# A minibinder against an Asgard thioredoxin family protein

An isoleucine sits in a loop just ahead of the cysteine pair of this target, a thioredoxin family protein from the Asgard group, and the starting minibinder surrounds it with all three of its helices. All structures and changes in binding described here come from calculation, and none from experiment.

Target sequence: MSKEITFILAPICPKCVRIKRWLKDLEETNPEIKISRYNIATQFKEIKKFKIKTIPTLIIGDIMLGGWIKEEEFRVALEKL

Starting binder: SNGEVDEALEEFEEVLKRVEDKLEKEGGGDFVLDFINRQEEDFKEWVRRQRRRGDDEEVEEVLREIIEDLKEILRN

A model of the two together, with the target as the first chain:
Amino acid sequence: MSKEITFILAPICPKCVRIKRWLKDLEETNPEIKISRYNIATQFKEIKKFKIKTIPTLIIGDIMLGGWIKEEEFRVALEKL
Amino acid sequence: SNGEVDEALEEFEEVLKRVEDKLEKEGGGDFVLDFINRQEEDFKEWVRRQRRRGDDEEVEEVLREIIEDLKEILRN
Repeated sequence: MSKEITFILAPICPKCVRIKRWLKDLEETNPEIKISRYNIATQFKEIKKFKIKTIPTLIIGDIMLGGWIKEEEFRVALEKL
Repeated sequence: SNGEVDEALEEFEEVLKRVEDKLEKEGGGDFVLDFINRQEEDFKEWVRRQRRRGDDEEVEEVLREIIEDLKEILRN
């Protein structure tokens, strides 16, 4: 099945800015990865199923990262995808 | 610079007010508006911390990104 990443964000979110850049770069170099983006301000009902505890949340396959996500954490999770 | 950050903060406040008005009119509910108010509070504290560290360039970059995200909400 396809490789998937889910990014749950909010509109006023400094912690989200770097992640947005990482995911944009990833899409450009790895088009086989499906990236789904959910904004809690406009898609609140759709986000309930993820049972998240913090914003941002980044789900890479089976790995869930949240809060101040370090680039190393992102890269390690990608390697397992 | 300080002036560019102050200008961006001013624009942020203006655009945020419009987003809050839009979300209130669309029946976004008290939960979403309360969440956004808490985000704003946390963000302003983050801004104050970064400015104390002399990181105005980062603050301006983040502010401009957030302003664009807010404007996108207004367009939809």

That isoleucine is the target's I12, contacted by binder residues F12, L16, Q39, F43 and I66. On one side of it lie the target's P14, V17, K20 and R21, and on the other its A10, P11, I40, A41, T42 and F44. Edits always refer to the binder. Each mutant is made from, and compared with, the reference, meaning the best design so far.

## The I12 loop and the K20 helix

F35->N/I36->W edits binder helix 2, where F35 rests on the target's A10, I40 and I55, and I36 grazes its I12 and A41. The pair is predicted to be severely damaging. W36 reaches the target's P11, I12 and A41, but N35 only brushes I40 and I55, and neighboring contacts shift. A small amide probably covers this nonpolar patch poorly, though the bulky tryptophan may share the blame.

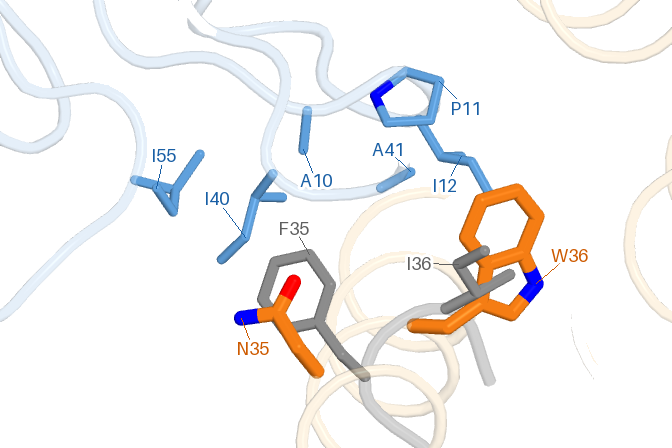
Binder edits F35->N/I36->W near target A10, P11, I12, I40, A41 and I55, with old side chains gray, new ones orange and target residues blue. The close-ups each come from a single predicted structure, whose polar contacts are dashed; the text follows the consensus of the predictions, so the two can differ.

D69->T replaces an aspartate in helix 3 that forms a salt bridge with the target's K20. The calculation favors it, and it becomes the reference. T69 hydrogen-bonds to K20 and also lies against the target's P11. Threonine, with both a hydroxyl and a methyl group, seems to suit a spot between a lysine and a proline ring.

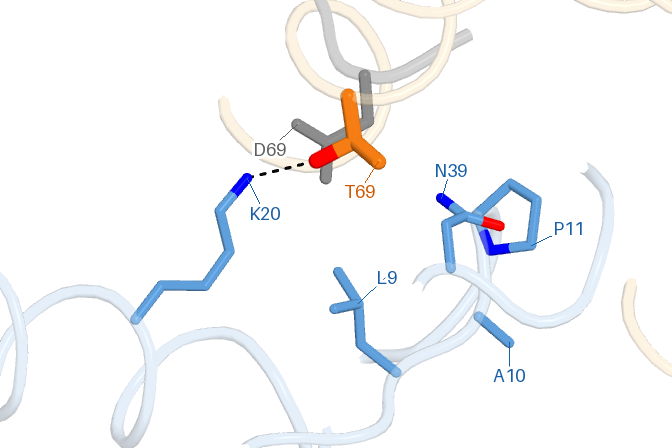
D69->T with target L9, A10, P11, K20 and N39.

In F12->I/E61->R, the binder's F12 starts against the target's I12, and E61 is paired with the target's R21. Binding is predicted to be greatly impaired. No reliable bound arrangement emerges, so there are no new contacts to read. An arginine facing R21 could be repelled, and isoleucine may not fill the ring's space.

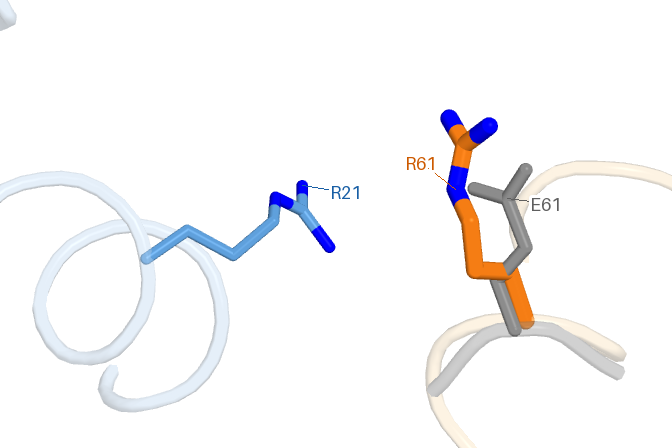
E61->R with target R21.

I36->V/E65->S shortens two side chains: I36, at the fringe of the target's I12 and A41, and E65, which lies on its V17. This is predicted to be advantageous, and both edits are carried forward. V36 stays peripheral, while S65 keeps the V17 contact and adds a backbone hydrogen bond to the target's K20. Binder E68 gains a salt bridge to K20, and L70 meets the target's P11. Helix 3 may be settling closer, although neither edit can be credited alone.

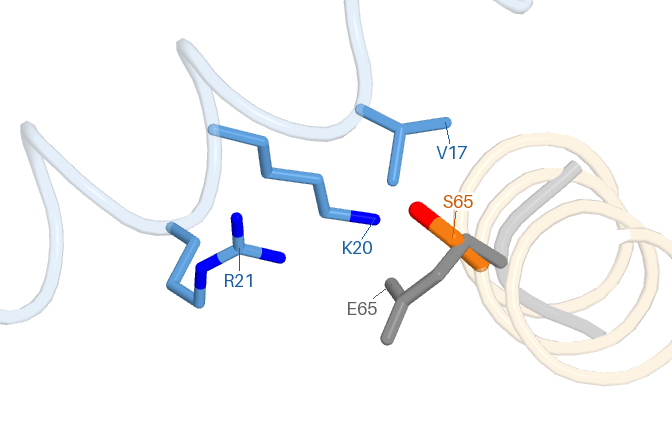
E65->S with target V17, K20 and R21.

## The T42 edge and the nonpolar center

G28->Y adds a ring at a binder loop position with no steady target contact. It is predicted to be tolerated, with no real gain, and the reference stands. Y28 lies on the target's T42, but binder I73 loses that same contact, so the two changes may cancel.

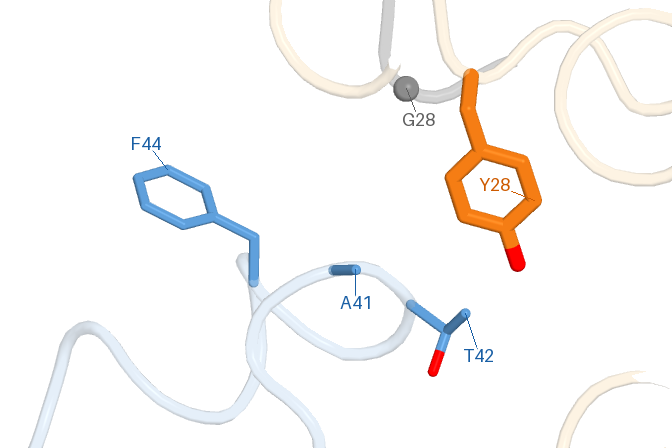
G28->Y with target A41, T42 and F44.

L70->F enlarges a leucine that rests on the target's P11. The calculation strongly disfavors it. F70 touches both P11 and I12 of the target, while binder T69 comes away from P11. The ring is probably too large for the space and disturbs its neighbor.

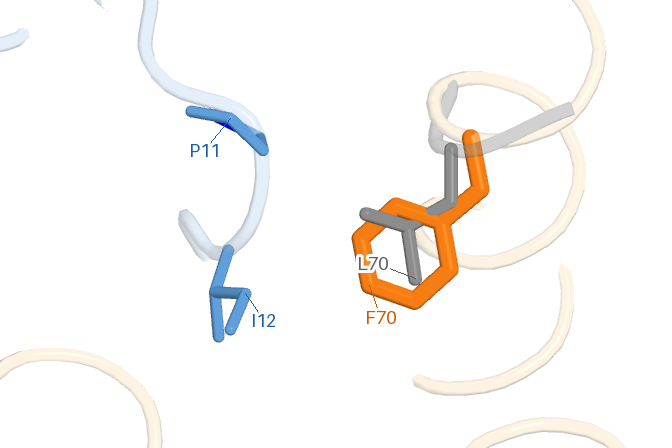
L70->F with target P11 and I12.

F35->M swaps the ring lying on the target's A10 and I40 for a flexible chain. Predicted binding is about unchanged, and F35 stays. M35 keeps I40 and trades A10 for A41, suggesting that this patch needs nonpolar bulk but not necessarily an aromatic ring.

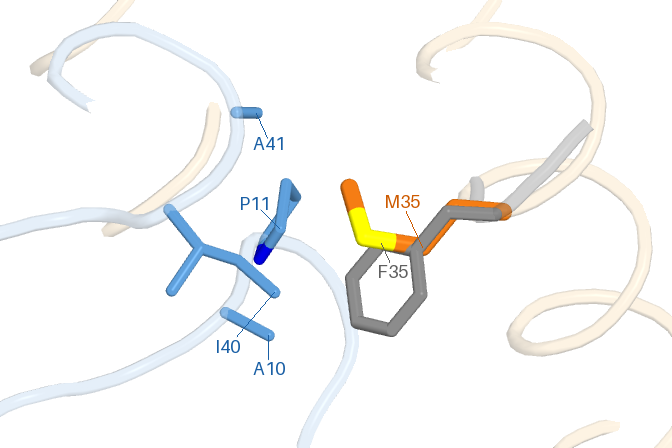
F35->M with target A10, P11, I40 and A41.

L16->V trims a helix 1 residue in contact with the target's I12. The edit is predicted to be tolerated but is not adopted. V16 hardly reaches I12, and binder V62 loses the target's V17. The contacts do not explain why these losses cost so little.

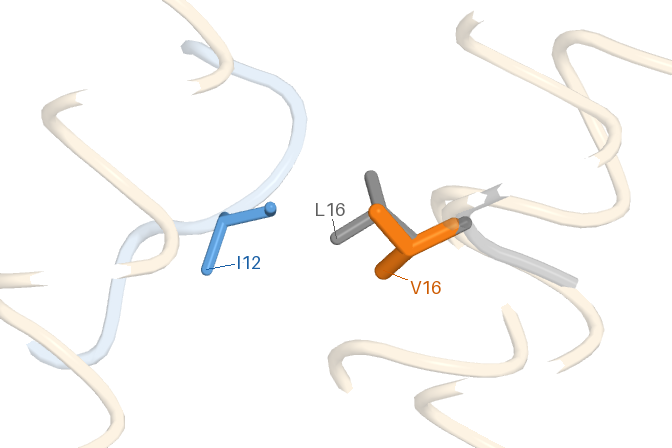
L16->V with target I12.

V36->N/V62->F alters V36, which skims the target's P11, I12 and A41, and V62, which sits on its P14 and V17. Heavy damage to binding is predicted. The model finds no dependable placement for the binder. Phenylalanine may crowd the target's helix, or asparagine may be unwelcome beside the nonpolar loop.

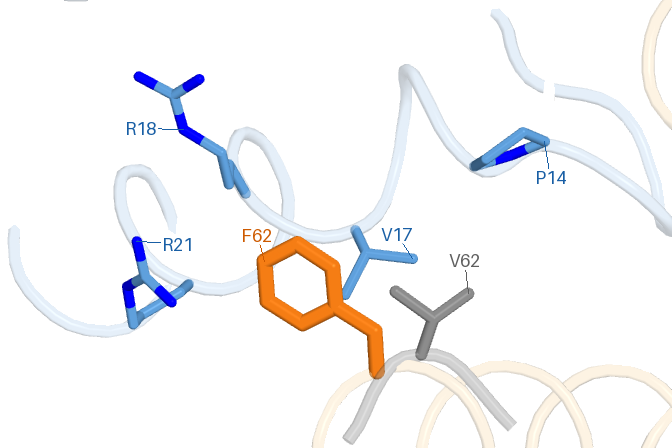
V62->F with target P14, V17, R18 and R21.

V36->I/E40->I adds nonpolar bulk at two helix 2 positions that only graze the target's I12 region. The mutant is disfavored by the calculation. Binder I36 now presses on the target's P11 and binder I40 on its I12, but L16 loses I12 and L70 loses P11. The new side chains appear to displace existing contacts.

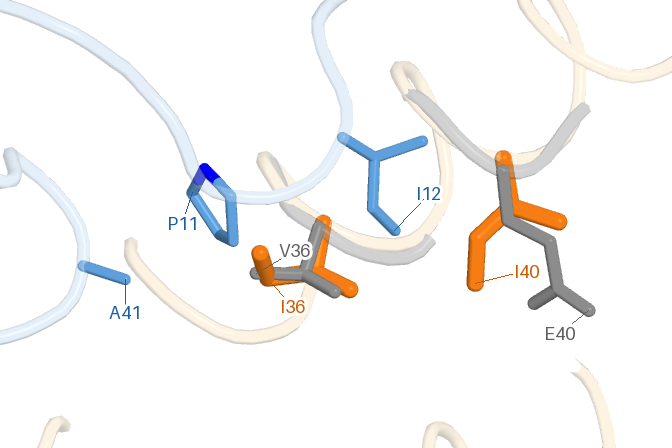
V36->I/E40->I with target P11, I12 and A41.

E40->S/I73->L changes E40, marginal to the target's I12, and I73, which lies on its P11 and T42. These edits are predicted to impair binding. S40 remains marginal, L73 additionally reaches the target's N39, and binder E72 pairs with the target's K20. However, V62 leaves V17 and S65 loses its backbone hydrogen bond to K20, so helix 3 may have shifted to a poorer position.

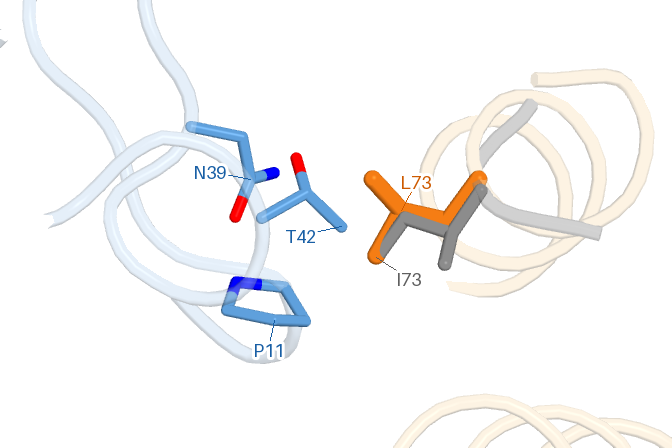
I73->L with target P11, N39 and T42.

## Polar contacts and the packing around them

G28->I/E68->Q combines an edit at the non-contacting loop glycine with removal of the charge that pairs with the target's K20. The pair is predicted to be damaging. I28 only skims the target's A41, and Q68 hardly touches K20. The lost salt bridge is a plausible cause, though it is not tested alone.

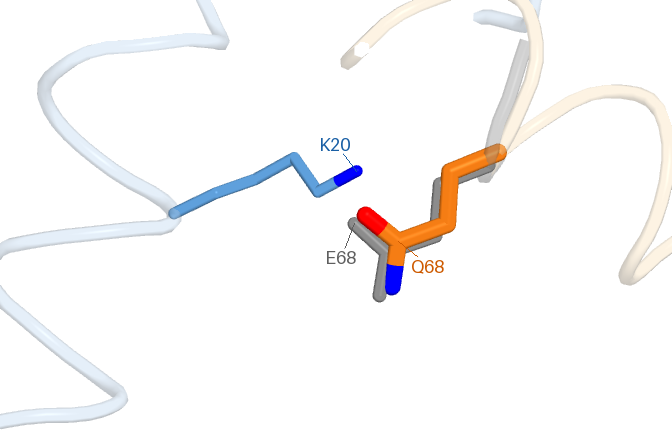
E68->Q with target K20.

Q39->N removes one methylene from a glutamine that lies against the target's I12 and hydrogen-bonds to its backbone. The predicted damage is severe. No trustworthy complex is obtained. Since the amide is retained, reach is the likely problem: asparagine may be too short to meet the backbone.

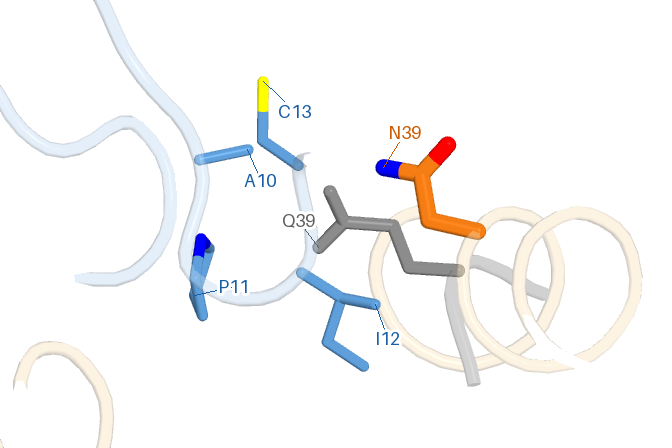
Q39->N with target A10, P11, I12 and C13.

F12->L/V32->T edits the binder's F12, on the target's I12, and V32, on its A41. The calculation disfavors this by a wide margin. T32 still meets A41, but L12 has no steady target contact, and the salt bridge from E68 to the target's K20 disappears. Leucine seems to fall short of I12, although the added hydroxyl at 32 could also contribute.

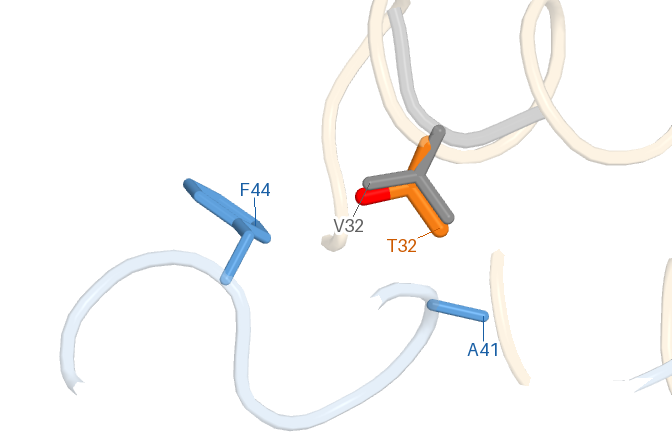
V32->T with target A41 and F44.

L16->H/Q39->A replaces two residues touching the target's I12, including the glutamine bonded to its backbone. It is predicted to impair binding sharply. The binder's placement becomes uncertain. Alanine cannot make the side-chain hydrogen bond, which fits the asparagine result, and histidine brings polarity to a nonpolar contact.

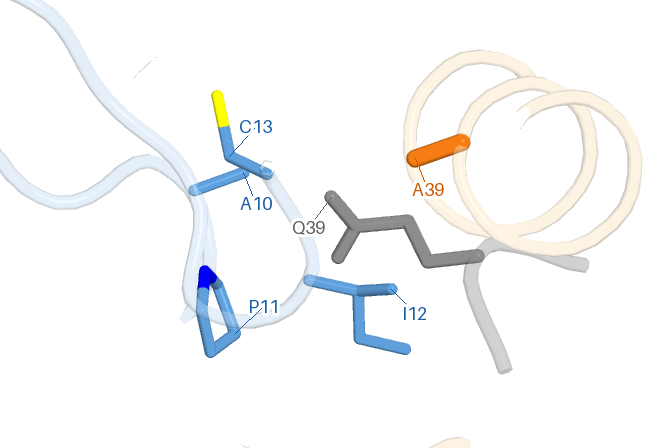
Q39->A with target A10, P11, I12 and C13.

T69->D restores the original aspartate where threonine touches the target's P11 and hydrogen-bonds to its K20. The reversal is predicted to be highly damaging. D69 regains its salt bridge, but S65 and E68 lose their bonds to K20, and L70 leaves P11. Aspartate may draw the lysine away from its other partners while offering the proline little.

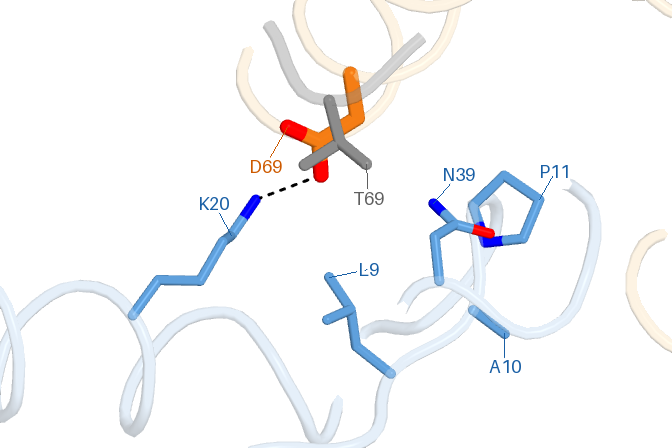
T69->D with target L9, A10, P11, K20 and N39.

F12->L/E72->K exchanges the ring on the target's I12 and reverses a charge at the edge of its K20. This mutant is strongly disfavored by the calculation. It yields no convincing bound structure. Lysine could repel K20, and the loss of F12 is again suspect, though always accompanied by another edit.

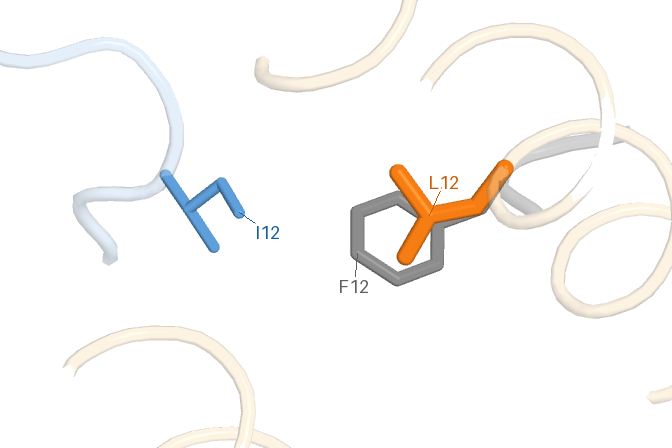
F12->L with target I12, the mutant overlaid on the reference's pose.

## The F44 side and the V17 face

E20->L/V32->P changes E20 in helix 1, which has no steady target contact, and V32, which rests on the target's A41. The combination is predicted to improve binding and becomes the reference. L20 remains off the interface, while P32 lies against the target's F44. Proline packs well on aromatic rings and is readily accommodated near the start of a helix. Leucine might instead help within the binder itself, so the credit cannot be assigned.

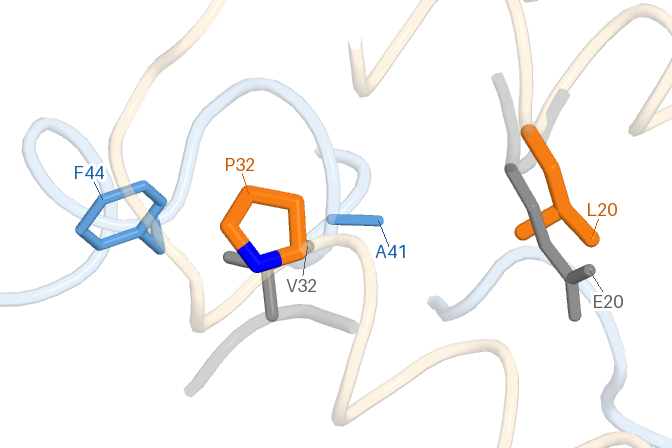
E20->L/V32->P with target A41 and F44.

G28->Y/S65->I edits G28, now just brushing the target's F44, and S65, which touches its V17 and hydrogen-bonds to its K20 through both backbone and side chain. A large loss of binding is predicted, so the reference stands. Y28 meets the target's T42, I65 keeps V17, and binder I66 gains P14, but neither position 65 nor E68 still bonds to K20. Because Y28 alone was tolerated in an earlier background, isoleucine is the likelier cause.

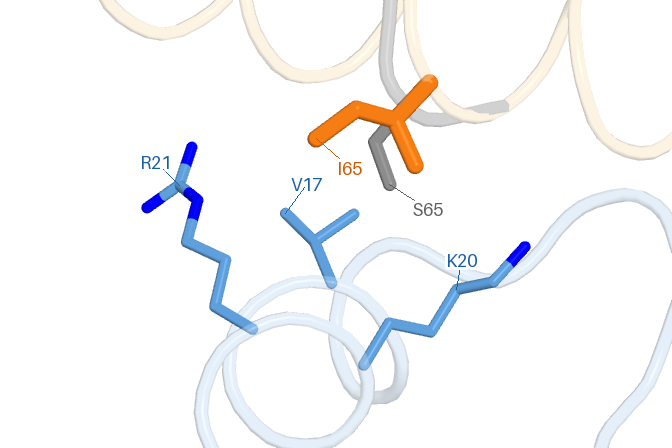
S65->I with target V17, K20 and R21.

## The resulting interface

The best design carries E20->L/V32->P/I36->V/E65->S/D69->T. It is predicted to bind far better than the starting design, and its interface is modelled with confidence.

Final binder: SNGEVDEALEEFEEVLKRVLDKLEKEGGGDFPLDFVNRQEEDFKEWVRRQRRRGDDEEVEEVLRSIIETLKEILRN

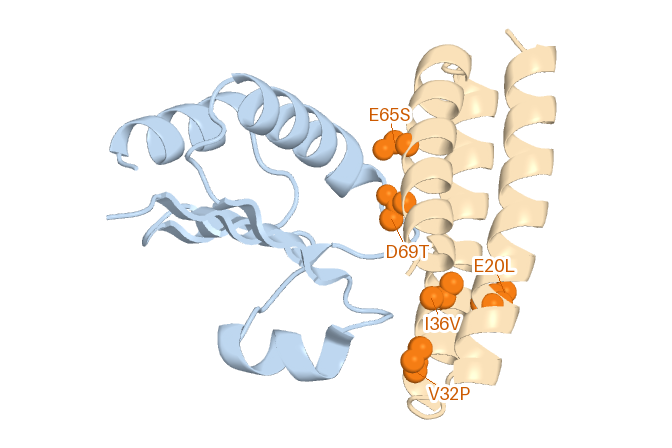
The final complex, with the target pale blue, the binder pale orange and side chains that differ from the start as orange spheres.

## What this target wants

The predictions favor a close nonpolar enclosure of the target's I12 and P14, made by binder F12, L16, F43, W46, V62 and I66, with glutamine at 39 reaching the I12 backbone. Position 35 accepts phenylalanine or methionine against the target's I40, and 16 accepts valine. Binder L70 and I73 cover the target's P11, while F31 and P32 meet its F44.

Around the target's K20, the calculation prefers small hydroxyl-bearing residues at 65 and 69 with glutamate at 68. The binder's E61 supplies an opposite charge for the target's R21.

The clearest things to avoid, according to single edits, are a shortened side chain at 39, an aromatic ring at 70 and aspartate at 69. Paired edits also caution against replacing F12, adding bulk at 36, 62 or 65, and placing positive charge near the target's K20 or R21. A new contact brings no predicted benefit in these mutants when it displaces the packing on P11 and I12 or the bonds to K20.